The target was a DUF2914 domain-containing protein from Nitrospirales, possibly a single domain of a longer chain. Its site was a surface of strands, bordered by loops and a helical stretch, and the binder was an antibody Fv.

Target sequence: MITPALAQSDFFVKKVVLSEEVKNRTPEGIFKPPAYCEKDKNGQAAIPVVQTSQTSQVMFWTKVEATTKGKIRHSWHHKTDGKWTKISEVNIPIQPSPGYRMWSMKSLHPGIHTGEWMIVVAPSKEPDRILCIARFTVK

Starting binder: VH: QVQLQESGAGLVKPSETLSLTCGVAGGSISNYSWSWIRQPPGKGLEWIGEIIVGWFTFYNPSLKSRVTISVDTSKSQFSLKLSSVTAADTAVYYCARGAFPQVSSRGFSYWGQGTLVTVSS VL: DIQMTQSPSILSASVGDRVTITCRASQSISSYLAWYQQKPGKAPTLVIYDASKLQSGVPSRFSGTESGTEFTLTISSLQPDDFATYYCQQRFSYPTTFGQGTKLEIK

Backbone model:
């Protein structure tokens, strides 16, 4: 039996968004269907599709509940030839907050970045402990 | 402290399914990746696959058609099934708390003690 | 798949010796390499991660270095407890792969 009896979590990802841009700490141009953390999948959901003909970047925005200061890592992974490869890693400072807003970005180049993607969210000092995985496809 | 323990039958007949379970104690099974690794007697280590709980499974291509890794979060257990076994599948089988490659640089910091599975008539 | 080639396969040495074990990757893996020690009848234990970082509890006589696709584990003054088999592992891409092992024996 797994009972997260009052999980003493330092960080909890409350919301994720994939969008074209972030303005005033708010995602704009939100991709459809909406992004989600895989562990929060509600039955079944298609994942976002990003068209390189319509945008030159993808913003990954997260709202994270934090009980302590630290850093949160966004690791961007691309699947090519059946293999997942980490493309970039961003370590973002966070302060205690009921919902700290933070984001990272990947520039997209047609023909290079098409295919399956995922972003892994973890505490920077404990990258083995996965807080969220969000998937998307680039076309 | 996180502790892992393999369990299952130590003798499996050829062509049948090898089935093992890893119990996870002293920590959450959620939010981590969990691997199976095997070692034929006197030989090196071979990664079989891993599960990222609630998200993905990844399998060694050399075994992909015969391997299934699953998790029972309510029991804090994850399991290995390897179908159509032959003598070549005789090995010590380890479970380990793994890390998604390139996400965690730590390697396998927690291993079970290992259990020998012999494939014999 | 990324192949990891260790050398030597067997290394004989005496207590107090400085020993070096080498692992070569078939392609660039950045610093995503781990070293493990395994004693007979026991599970492997992590020694080095990120090519050069010492796992907690591991004696400081162990060190790791890298140059291009070549990775080296060094034990500066061999102790009786260090006679074991050593494996490297690339953690750059799936499938994660191990070298074939180096058995470090008492001379």

Numbering is sequential along each chain shown. Every structure and binding outcome here was predicted by computer, and none was measured.

At the start, CDR-H3 lay over target H77, K86 and V120 and reached D128. CDR-H1 met the target loop from D128 to I130, CDR-H2 covered target I133 and R135, and the light chain touched target W84 and K86.

The first mutant carried heavy F56L, and binding rose in the model. In CDR-H2, the phenylalanine had rested against target E38, M118, I133 and R135, while leucine kept only I133 and R135. The smaller, more flexible side chain may have fitted this patch more comfortably despite touching less of it. This mutant became the incumbent.

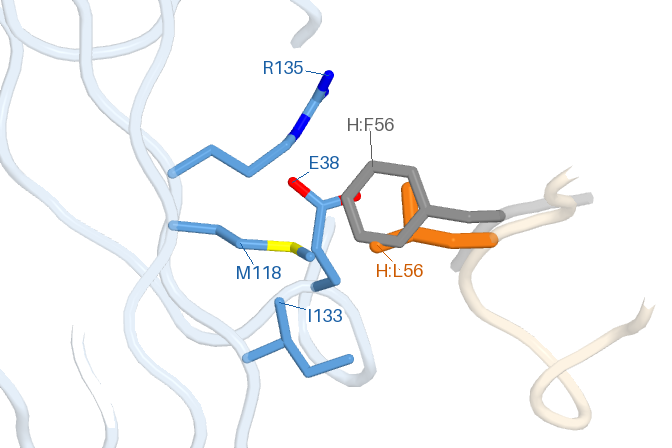
Heavy F56L beside target E38, M118, I133 and R135, with the old side chain gray, the new one orange and target residues blue. Only one of the repeated predictions is pictured each time, with dashes for its possible hydrogen bonds; the text follows the consensus of the predictions, so the two can differ.

Heavy P101S and S104R were evaluated together, and the mutant was predicted to bind far more weakly than the incumbent. In CDR-H3, the proline had grazed target H77, and the serine had touched target P127 and hydrogen-bonded to D128. The mutant could not be placed reliably. Lost loop rigidity or crowding by arginine could have been responsible, and neither substitution was kept.

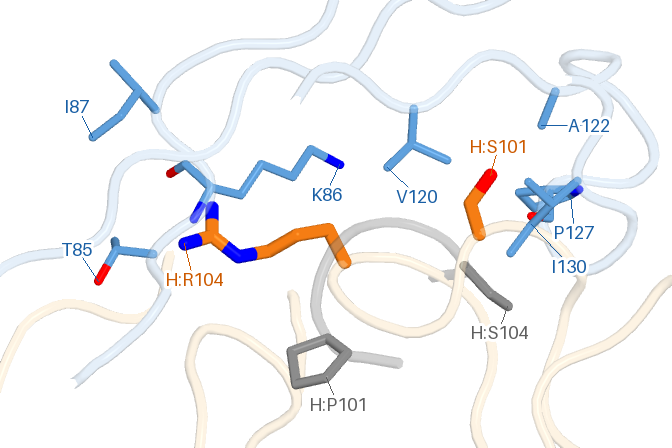
Heavy P101S and S104R, overlaid on the earlier pose near target K86, V120, P127 and I130.

Heavy Q102P amounted to a neutral change in predicted binding. This CDR-H3 glutamine had lain against target T85 and K86 and hydrogen-bonded with the latter, whereas proline held no lasting contact. The contacts did not explain why that loss cost so little. The incumbent kept glutamine.

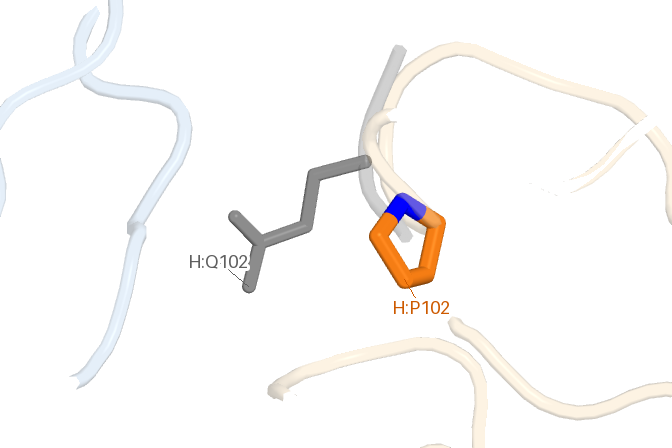
Heavy Q102P, with the old binder overlaid on the new pose and no target residue near enough to draw.

The mutant with heavy F100T and S105F was expected to bind much worse. The original phenylalanine had covered target M118 and V120, and the serine had only skimmed target P127. No trustworthy pose emerged. Threonine plausibly left the hydrophobic patch poorly covered, although the added ring farther along CDR-H3 could also have interfered. The pair was dropped.

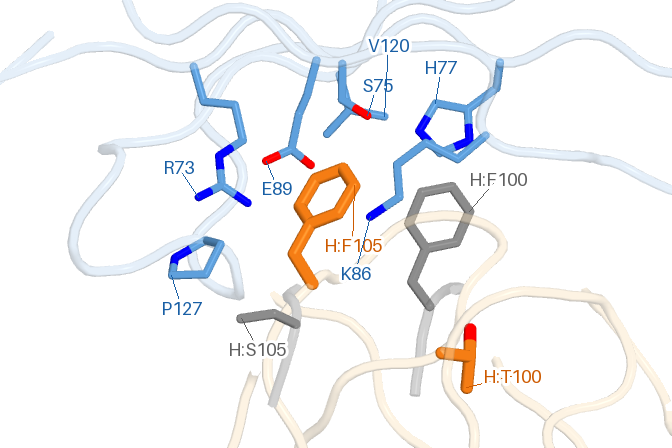
Heavy F100T and S105F among target R73, H77, V120 and P127.

For heavy V103R, the computed call was far worse. This CDR-H3 valine had sat against target V120, and with arginine the binding geometry became uncertain. A long, charged side chain was probably ill suited to a compact hydrophobic contact, and valine stayed.

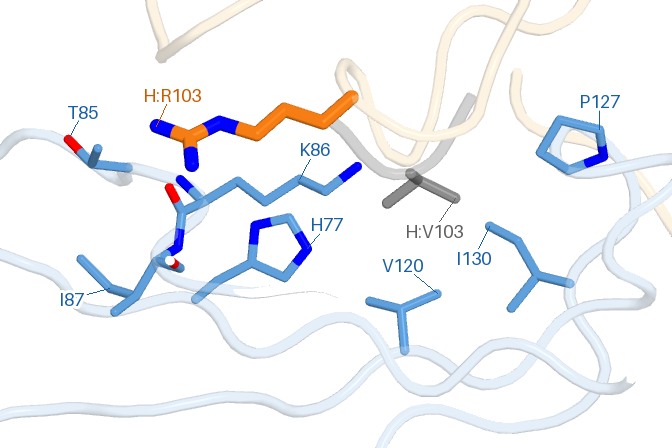
Heavy V103R, superimposed on the earlier pose near target H77, K86 and V120.

With heavy S28P, modelled binding held steady. The CDR-H1 serine had only brushed target Q8, and proline found no consistent partner, suggesting that this peripheral position contributed little. The substitution was not carried forward.

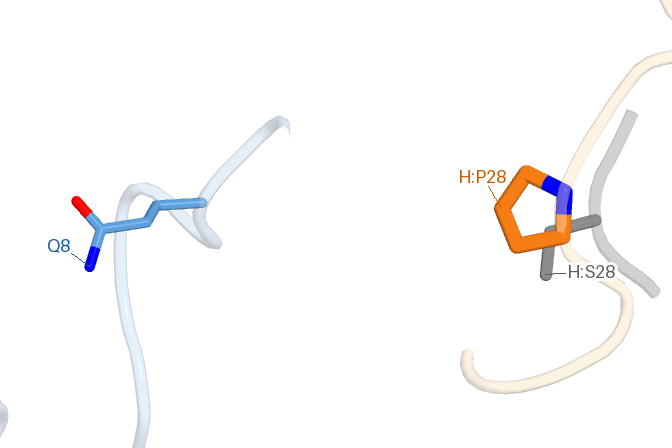
Heavy S28P beside target Q8.

Heavy N31F was evaluated next and was predicted to bind far more strongly than the incumbent. The CDR-H1 asparagine had hydrogen-bonded to the backbone of target I130 through both its main chain and its side chain. Phenylalanine kept only the main-chain bond, and light Y94 lost its packing against target W84. These changes did not account for the gain, though a ring might have covered the target loop better. The mutant became the incumbent, carrying heavy N31F and F56L.

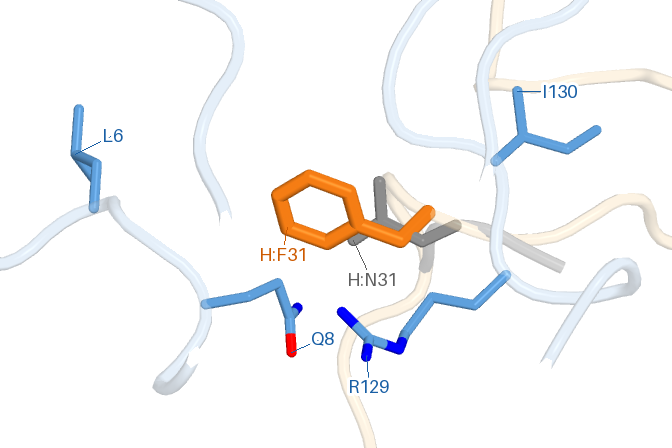
Heavy N31F with target L6, Q8, R129 and I130.

Heavy Q102K was a large predicted setback. Glutamine had contacted target T85 and K86 and hydrogen-bonded to the target backbone at W84 and K86, but the lysine mutant had no dependable pose. Since proline had been tolerated here on an earlier incumbent, lost glutamine contacts seemed an insufficient explanation. Positive charge beside target K86 was the likelier problem, and the incumbent stood.

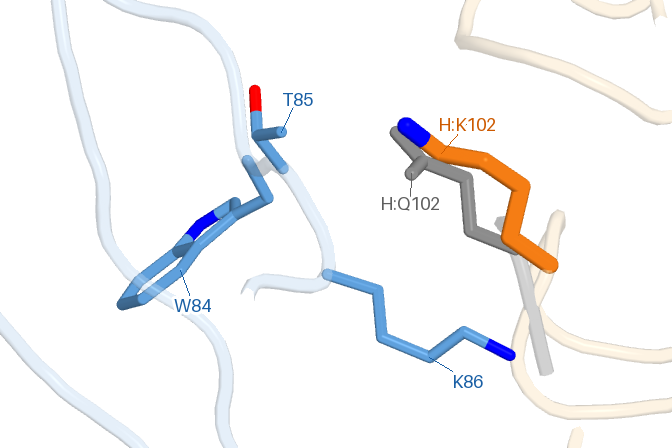
Heavy Q102K alongside target W84, T85 and K86.

The light Y32N mutant bound much worse, according to the prediction. The CDR-L1 tyrosine had hydrogen-bonded to target K86, while asparagine, probably too short to reach, made no stable contact. Light F92 gained a contact with target T85, but heavy F100 left target H77 and heavy Q102 lost its bond to the backbone of target K86. The tyrosine, which was retained, may therefore have helped to seat CDR-H3 as well.

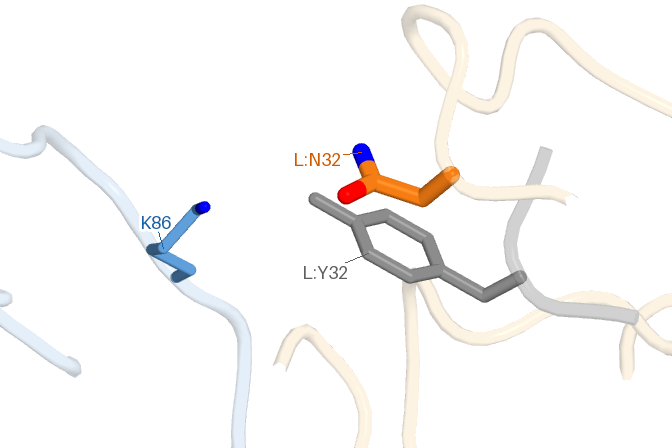
Light Y32N next to target K86.

For heavy R97S with S105M, the predicted verdict was far worse. In CDR-H3, the arginine had been in marginal contact with target D128, while the serine had touched and hydrogen-bonded to it. The mutant's placement was unresolved. Methionine could not have supplied the serine's hydroxyl, and removing arginine took positive charge away from the aspartate, so either could have mattered. Both substitutions were discarded.

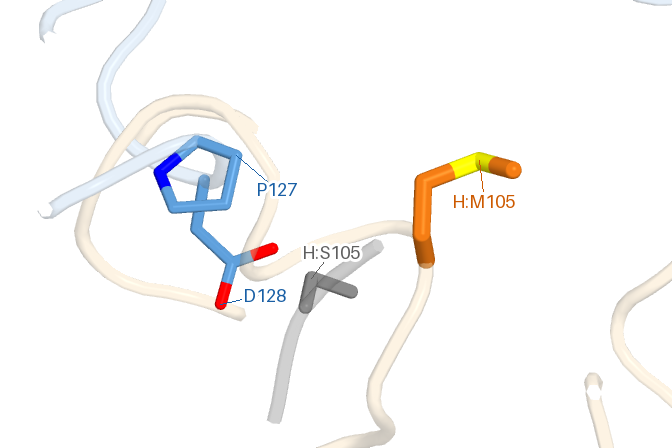
Heavy S105M, overlaid on the earlier pose beside target P127 and D128.

When heavy W55D and S104D were tried, binding dropped sharply in the model. The CDR-H2 tryptophan had leaned on target E38 and K39, and the CDR-H3 serine had lightly touched target R73 and P127. With no reliable pose, repulsion between the new aspartates and target E38 or D128 remained only a possibility. The incumbent was unchanged.

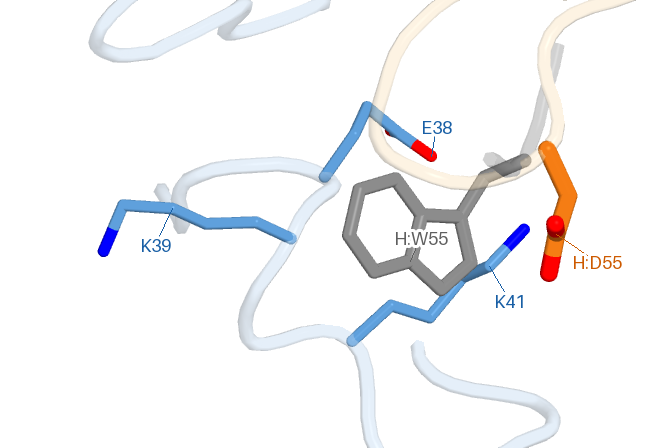
Heavy W55D, superimposed on the earlier pose near target E38, K39 and K41.

Evaluated as a pair, heavy V53P and W55Y gave stronger predicted binding than the incumbent. Proline preserved the valine's contact with target I130. Tyrosine gave up the tryptophan's contacts with target E38 and K39, and heavy L56 moved off target I133. The contacts offered no clear reason for the gain. Proline may have steadied CDR-H2, but neither substitution was tested alone. Both entered the incumbent.

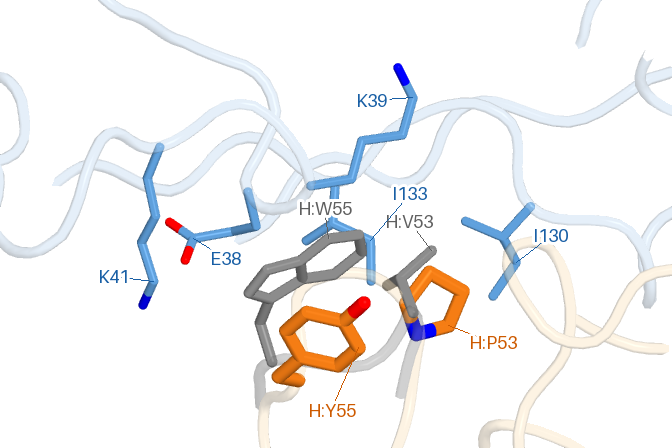
Heavy V53P and W55Y with target E38, K39, I130 and I133.

Heavy L56F, a return to the starting residue, was a major setback in computed binding. Leucine had by then been touching target E38 and R135, whereas phenylalanine met target M118, I133 and R135. Heavy Y55 picked up target E38, K39 and C132, while heavy P53 lost target I130. The ring apparently shifted CDR-H2 unfavorably, consistent with the earlier preference for leucine, which stayed.

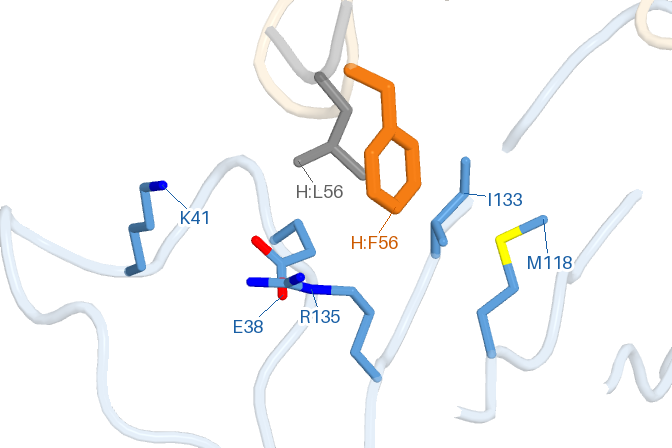
Heavy L56F among target E38, M118, I133 and R135.

The mutant combining heavy R106W and light Y94H was expected to bind far worse. In CDR-H3, arginine had scarcely reached target D128, while tryptophan lay against P127 and D128, and heavy A99 also met that aspartate. In CDR-L3, histidine lost the tyrosine's main-chain hydrogen bond to target K83, and elsewhere heavy L56 parted from target R135. The new packing may not have offset those losses or the missing positive charge, but blame could not be assigned to either substitution. Neither was adopted.

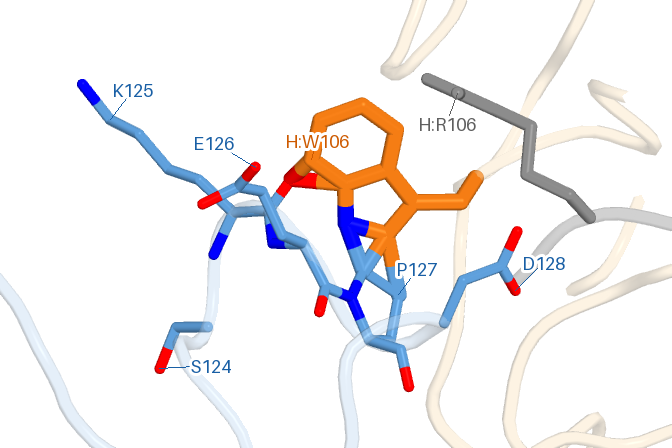
Heavy R106W beside the target stretch from S124 to D128.

For heavy F31Y, the call was no appreciable difference in predicted binding. Tyrosine kept the phenylalanine's contact with target R129 and its backbone bond with target I130. It also reached target L131, while heavy L56 lost target R135. Either aromatic ring seemed to serve, and phenylalanine remained.

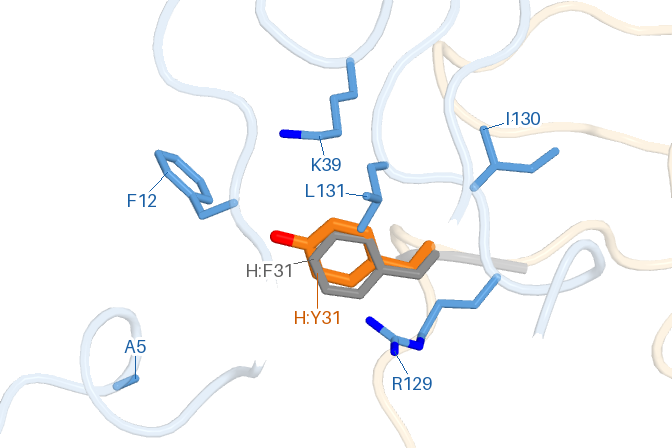
Heavy F31Y with target R129, I130 and L131.

The best design overall carried heavy N31F, V53P, W55Y and F56L with an unchanged light chain. It was predicted to bind far better than the start, and its interface was modelled with confidence.

Final binder: VH: QVQLQESGAGLVKPSETLSLTCGVAGGSISFYSWSWIRQPPGKGLEWIGEIIPGYLTFYNPSLKSRVTISVDTSKSQFSLKLSSVTAADTAVYYCARGAFPQVSSRGFSYWGQGTLVTVSS VL: DIQMTQSPSILSASVGDRVTITCRASQSISSYLAWYQQKPGKAPTLVIYDASKLQSGVPSRFSGTESGTEFTLTISSLQPDDFATYYCQQRFSYPTTFGQGTKLEIK

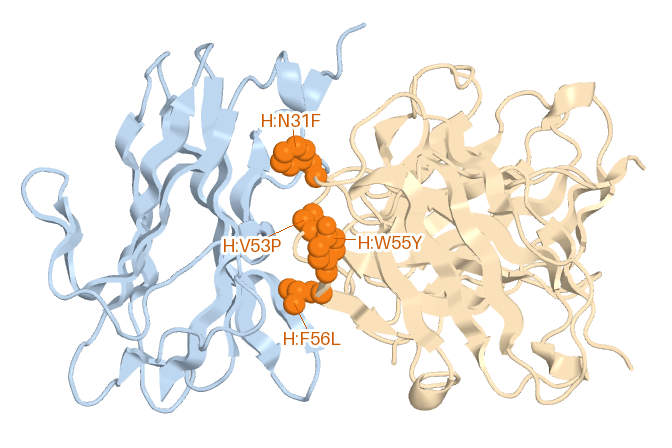
The final complex, with the target pale blue, the binder pale orange and side chains differing from the start as orange spheres.

For this target, the predictions favored an aromatic residue at heavy 31, lying against target R129 with its backbone bonded to target I130. In CDR-H2 they preferred leucine to phenylalanine at heavy 56, near target E38 and R135, and favored heavy P53 and Y55 as a pair. They also supported keeping hydrophobic heavy F100 and V103 over target V120, small polar serines at heavy 104 and 105 near target D128, and light Y32 within hydrogen-bonding reach of target K86. Of those retained residues, only heavy V103 and light Y32 were tested singly.

Heavy 28 and 102 accepted proline without predicted benefit. The clearest things to avoid were positive charge at heavy 102 or 103 and shortening light Y32 to asparagine. Bulky or charged replacements at heavy 104 to 106 also fared badly, though always alongside another substitution. Broader contact alone was a poor guide to predicted binding.